# Fitting a nanobody to a sulfotransferase's helical face

A leucine flanked by glutamates marks this site on an aryl-sulfate sulfotransferase from Rhodobacterales, putting oily surface right beside negative charge. All structures and binding outcomes here are computed, so they are plausible estimates rather than measurements.

Target: MRPRKRSLILNGHNTSVSLEDLFWEELKNIAKEEELSINQLVAKIDESRNFEKSGLATELREFVLKHHLKKK

Starting nanobody: QLQLVESGGGLVQAGGSLRLSCTASGSVGYAGWFRQGPGKEREFVAYIGSSGRDTYYADSVKGRFTISRDNAKNTLYLQMNSLKSEDTAVYYCAAFLSIRGRLQIVWGKGTRVTVSS

That leucine is the target's Leu22, against which the nanobody packs Tyr30, Phe96 and Leu103. Each mutant is made from the best design so far, the incumbent, and compared with it. Residues belong to the nanobody unless assigned to the target.

## Around the central leucine

Q: Tyr30 touches target Met1, Glu20 and Leu22 and hydrogen-bonds to that methionine's backbone. Phe96 meets target Leu22, and Gly29 has no steady partner. What does Gly29→Asp + Tyr30→His + Phe96→Leu do?

A: The mutant is predicted to bind far better and becomes the incumbent. His30 keeps target Glu20 and Leu22, Leu96 keeps the leucine, and Asp29 stays unengaged. Tyr47 stops packing against target Arg61. Smaller side chains may fit more easily, but the contacts do not explain the gain.

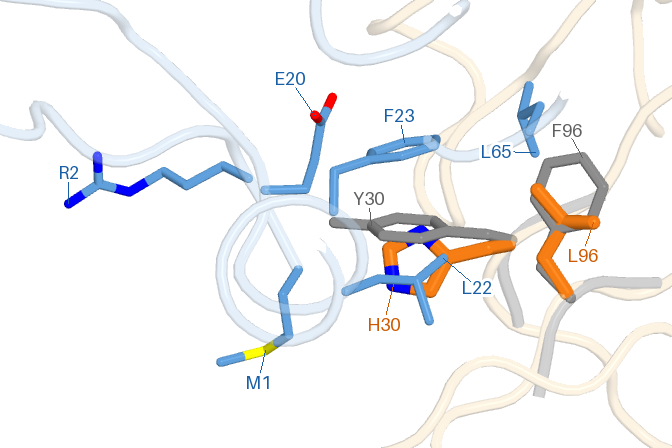
Tyr30→His + Phe96→Leu near target Met1, Glu20 and Leu22, with old side chains gray, new ones orange and target residues blue. Each close-up shows one of several predicted models, with close polar atoms joined by dashes; the text goes by what most predictions agree on, which may be fewer bonds.

Q: Asp29 makes no lasting contact, and Ser98 only grazes target Leu22. How does Asp29→Lys + Ser98→Arg fare?

A: The calculation favors it, and both edits carry forward. Arg98 forms a salt bridge with target Glu25, the likelier source of the gain since Lys29 finds no partner.

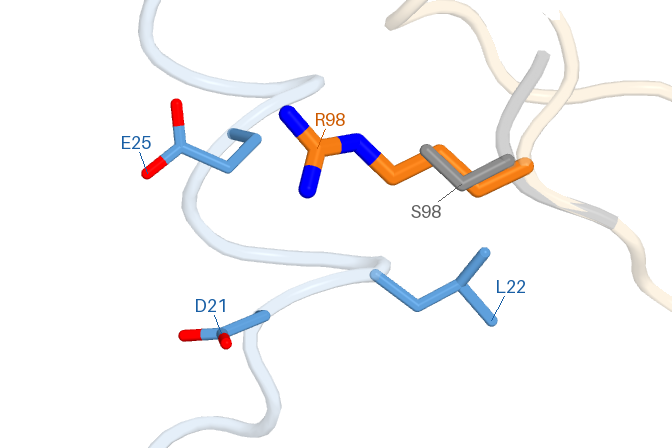
Ser98→Arg beside target Leu22 and Glu25.

## The polar flanks

Q: Tyr47 rests on target Phe23, while the Gly101 backbone hydrogen-bonds to target Asn29. What follows from Tyr47→Asn + Gly101→Thr?

A: Predicted binding is far worse. Thr101 keeps the backbone bond, but Asn47 hardly reaches the target, and Tyr56 loses its hydrogen bonds to target Glu20 and Arg61. The large ring at 47 may support this flank.

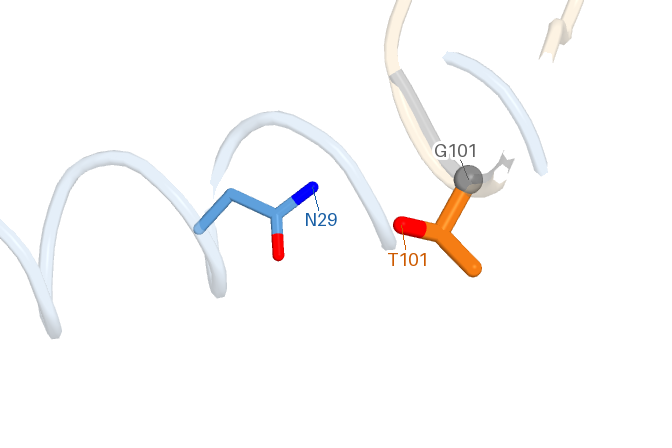
Gly101→Thr beside target Asn29.

Q: Asp54 touches target Pro3 and lies near the like charge of target Glu20. Tyr56 hydrogen-bonds to target Glu20 and Arg61. What about Asp54→Leu + Tyr56→Arg?

A: The calculation strongly disfavors it and cannot place the nanobody reliably. Repulsion between Arg56 and target Arg61 is one possible cause.

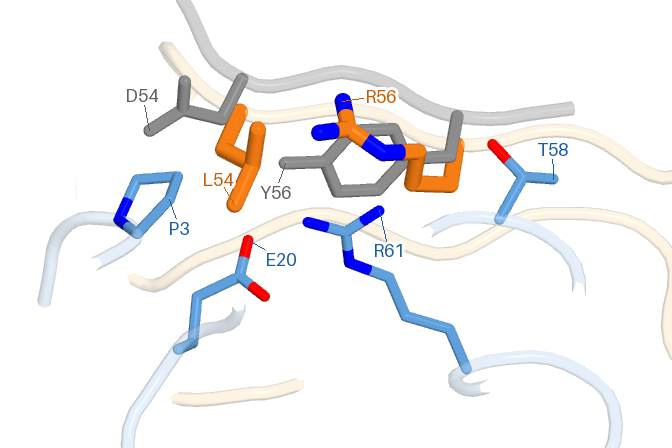
Asp54→Leu + Tyr56→Arg near target Pro3, Glu20 and Arg61.

## Between the helices

Q: Leu103 nestles among target Leu22, Glu26 and His68. Tyr47 meets target Phe23, and Tyr56 bonds to target Glu20 and Arg61. How does Tyr47→His + Tyr56→Trp + Leu103→Phe compare?

A: It is predicted to bind worse. His47 retains target Phe23, and Phe103 adds target Val64 and Leu65. Trp56 packs broadly but lacks the tyrosine's hydrogen bonds, a loss that extra packing may not repay.

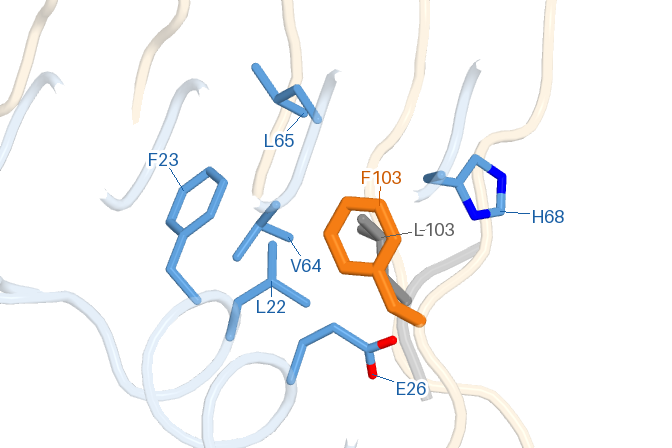
Leu103→Phe among target Leu22, Val64, Leu65 and His68.

Q: Leu97 brushes target Leu22, and Leu103 supplements its packing with a backbone hydrogen bond to target Glu26. What comes of Leu97→Gly + Leu103→Ile?

A: This mutant is heavily disfavored, with no trustworthy model of the complex. Glycine may loosen the loop, or isoleucine's branch near the backbone may fit poorly.

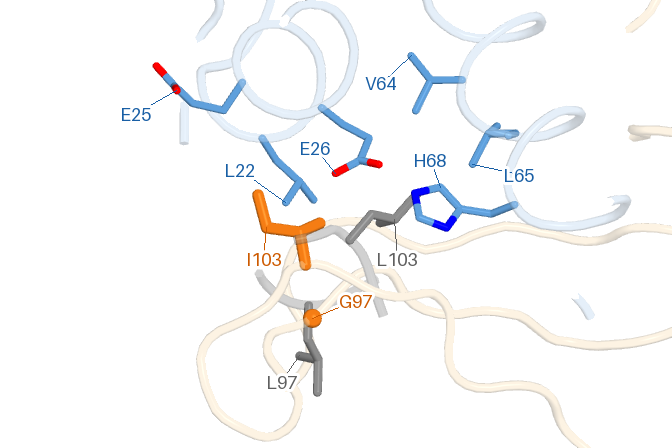
Leu97→Gly + Leu103→Ile near target Leu22, Glu26 and His68.

## The charged patches

Q: Arg102 makes salt bridges with target Glu26 and Glu33, and Tyr47 leans on target Phe23. What is the effect of Tyr47→His + Arg102→Gly?

A: Binding is predicted to be far worse, and no dependable pose emerges. An earlier His47 mutant keeps its pose, so suspicion falls mainly on the missing arginine.

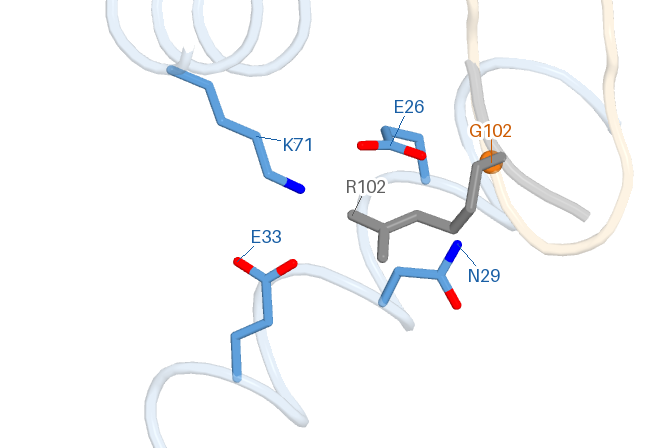
Arg102→Gly near target Glu26, Asn29 and Glu33.

Q: Leu97 skims target Leu22, and Arg98 pairs with target Glu25. Where does Leu97→Ile + Arg98→Leu lead?

A: The calculation disfavors it. Ile97 remains peripheral, while Leu98 settles against target Leu22, apparently a poor exchange for the salt bridge.

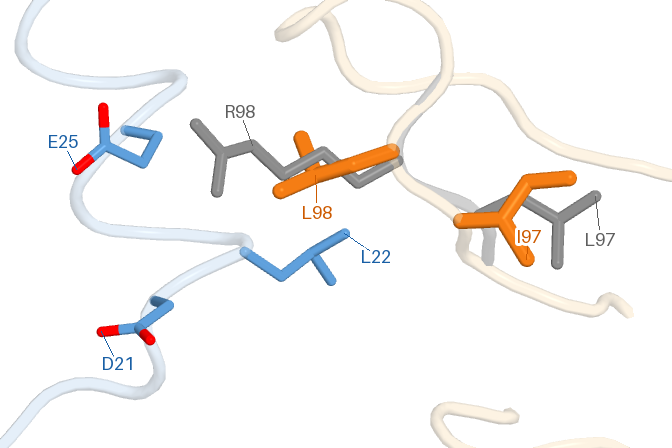
Leu97→Ile + Arg98→Leu beside target Leu22 and Glu25.

Q: Tyr56 bonds to target Glu20 and Arg61, and Arg102 to target Glu26 and Glu33. What happens with Tyr56→Asp + Arg102→Asn?

A: The mutant is predicted to bind worse. Asp56 gains a salt bridge to target Arg61 and a hydrogen bond to target Thr58. Asn102 bonds only to target Asn29, so the ion pairs lost there may outweigh those gains.

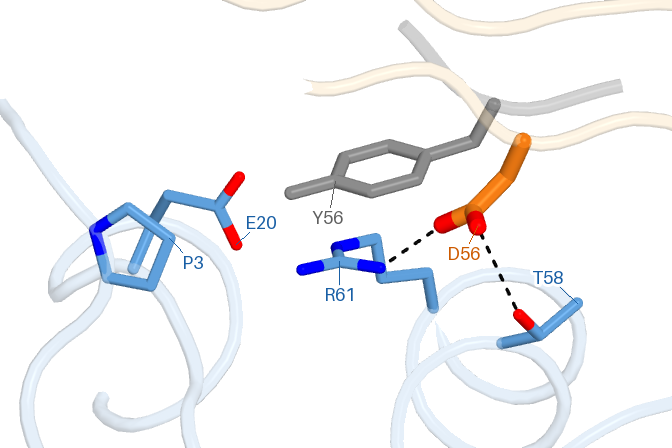
Tyr56→Asp near target Thr58 and Arg61.

## The leucine and its neighbors

Q: His30 lies against target Glu20 and Leu22, and Arg98 against target Glu25. How does His30→Asn + Arg98→Ser turn out?

A: It is strongly disfavored, and its placement is uncertain. Both edits shrink side chains, plausibly costing packing and charge pairing together.

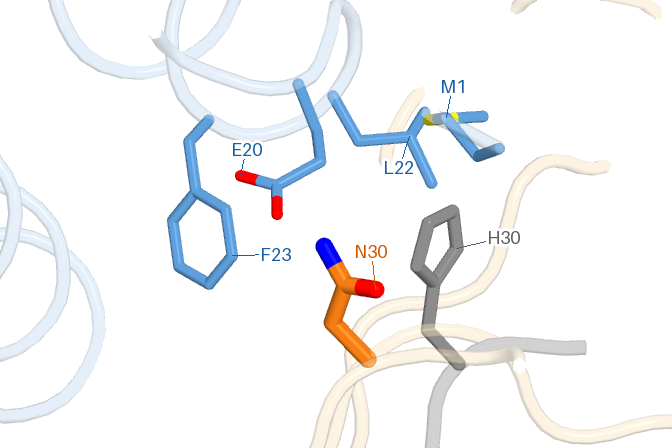
His30→Asn near target Glu20 and Leu22.

Q: Tyr56 hydrogen-bonds to target Glu20 and Arg61, while Leu96 touches target Leu22. What does Tyr56→Leu + Leu96→Phe bring?

A: Predicted binding is much worse. Leu56 meets target Thr58 and Arg61 without polar bonds, and Phe96 contacts target Leu65 instead of Leu22. Either change could be responsible.

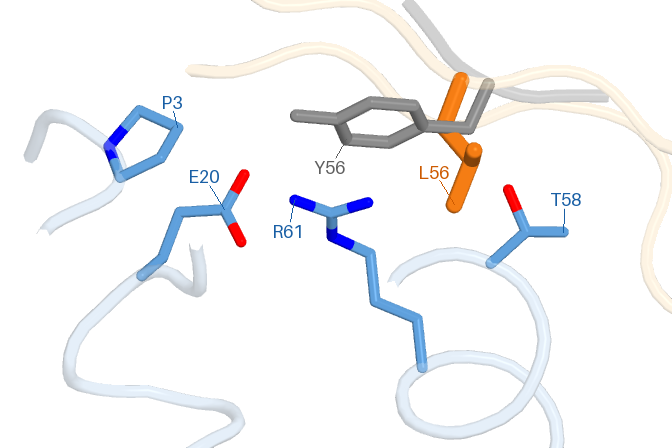
Tyr56→Leu near target Glu20, Thr58 and Arg61.

Q: Gln104 hydrogen-bonds to target Lys72, His30 covers target Glu20 and Leu22, and Arg98 pairs with target Glu25. What about His30→Asn + Arg98→Ser + Gln104→His?

A: It is predicted to bind far worse, without a reliable pose. The first two edits give that result by themselves, so little can be learned about His104.

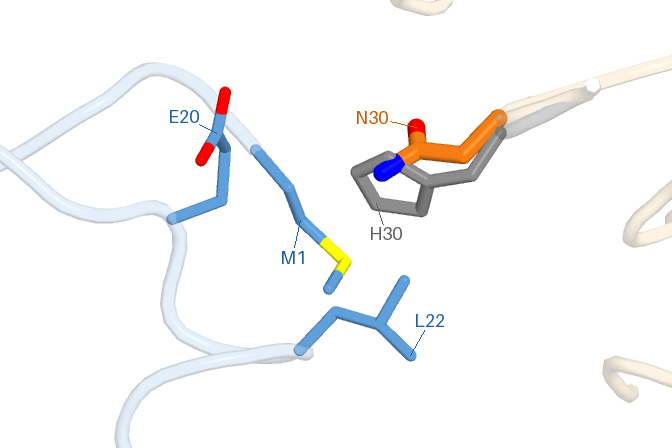
His30→Asn overlaid on the incumbent's pose, near target Met1, Glu20 and Leu22.

Q: His30 touches target Glu20 and Leu22, Asp54 meets target Pro3, and Leu103 sits among target Leu22, Glu26 and His68. How does His30→Tyr + Asp54→Glu + Leu103→Met fare?

A: It is disfavored. Tyr30 regains the backbone bond to target Met1, Glu54 keeps target Pro3, and Met103 adds target Phe23 and Val64. Ile105 loses target His68, but the contacts offer no clear explanation.

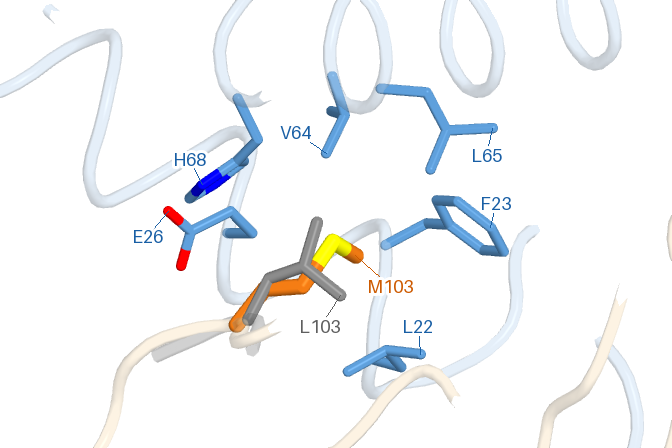
Leu103→Met among target Leu22, Phe23, Val64 and His68.

Q: His30 and, faintly, Leu97 contact target Leu22, while Arg98 engages target Glu25. What results from His30→Tyr + Leu97→Ile + Arg98→Val?

A: The calculation strongly disfavors it. Tyr30 bonds to target Met1, but Ile97 has no steady partner and Val98 scarcely reaches the surface. Losing the positive charge at 98 probably contributes.

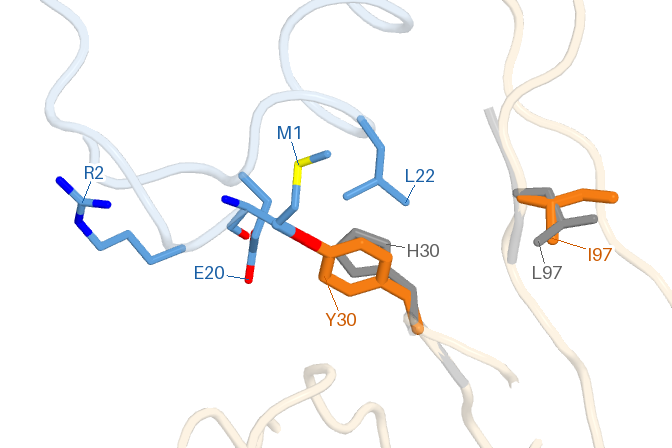
His30→Tyr + Leu97→Ile near target Met1, Glu20 and Leu22.

## The basic and acidic edges

Q: Ala31 has no regular contact, and Tyr56 bonds to target Glu20 and Arg61. What does Ala31→Gly + Tyr56→Asp do?

A: It is predicted to bind better and becomes the incumbent. Asp56 again pairs with target Arg61 and bonds to target Thr58, now with Arg102 intact. Tyr47 picks up target Glu20 and Arg61, and Leu96 adds target Leu65. The polar network likely helps, though Gly31 could contribute indirectly.

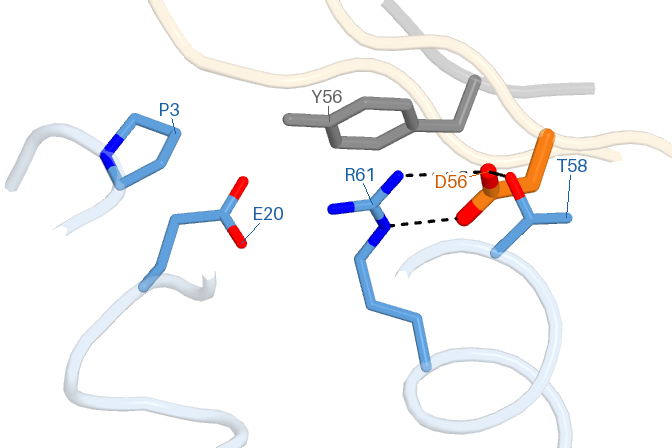
Tyr56→Asp near target Glu20, Thr58 and Arg61.

Q: Asp56 holds target Thr58 and Arg61, and Arg102 holds target Glu26 and Glu33. How does Asp56→Val + Arg102→Asn compare?

A: Binding is predicted to be far worse. Val56 offers only packing, Asn102 makes little contact, and Tyr47 loses its bond to target Glu20. Removing salt bridges at both edges is the probable cause.

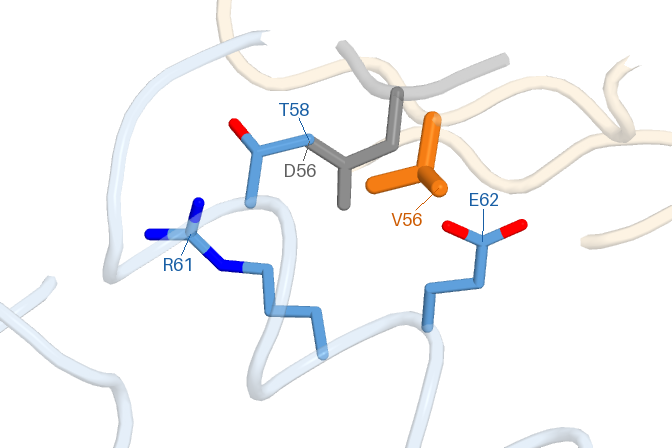
Asp56→Val beside target Thr58, Arg61 and Glu62.

Q: Asp54 sits near the like-charged target Glu20, and Arg102 bridges target Glu26 and Glu33. What follows from Asp54→Gly + Arg102→Ser?

A: The mutant is heavily disfavored. Gly54 has no steady contact, and Ser102 merely grazes target Glu26 and Asn29. Any relief from repulsion seems small beside the lost salt bridges.

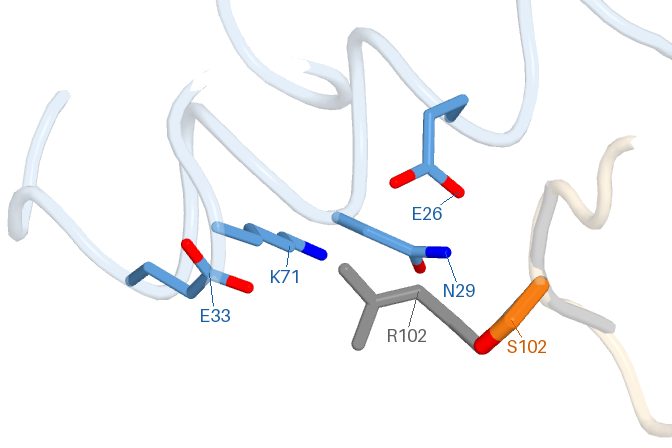
Arg102→Ser near target Glu26, Asn29 and Glu33.

## The whole interface

The best design carries Gly29→Lys + Tyr30→His + Ala31→Gly + Tyr56→Asp + Phe96→Leu + Ser98→Arg. It is predicted to bind far better than the start, with a confidently modelled interface.

Final nanobody: QLQLVESGGGLVQAGGSLRLSCTASGSVKHGGWFRQGPGKEREFVAYIGSSGRDTDYADSVKGRFTISRDNAKNTLYLQMNSLKSEDTAVYYCAALLRIRGRLQIVWGKGTRVTVSS

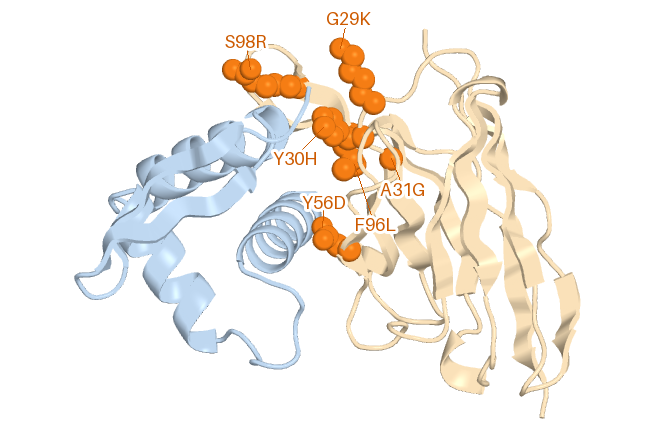
The final complex, with the target pale blue, the nanobody pale orange and side chains that differ from the start as orange spheres.

The predictions favor moderately sized side chains around target Leu22: histidine at 30 and leucine at 96 and 103. Tyr47 covers target Phe23, while the unedited Phe34, Phe44 and Trp107 line the patch around target Leu65 and Leu69.

At the edges, they favor complementary charges: Asp56 for target Arg61, Arg102 for target Glu26 and Glu33, and Arg98 beside target Glu25, although that last pair shows packing without a salt bridge in the final model.

They argue against removing either arginine, shrinking Tyr47, putting a hydrophobic or positive side chain at 56, or replacing Leu103 merely to add contacts. Since every mutant combines edits, these preferences at single positions remain inferences.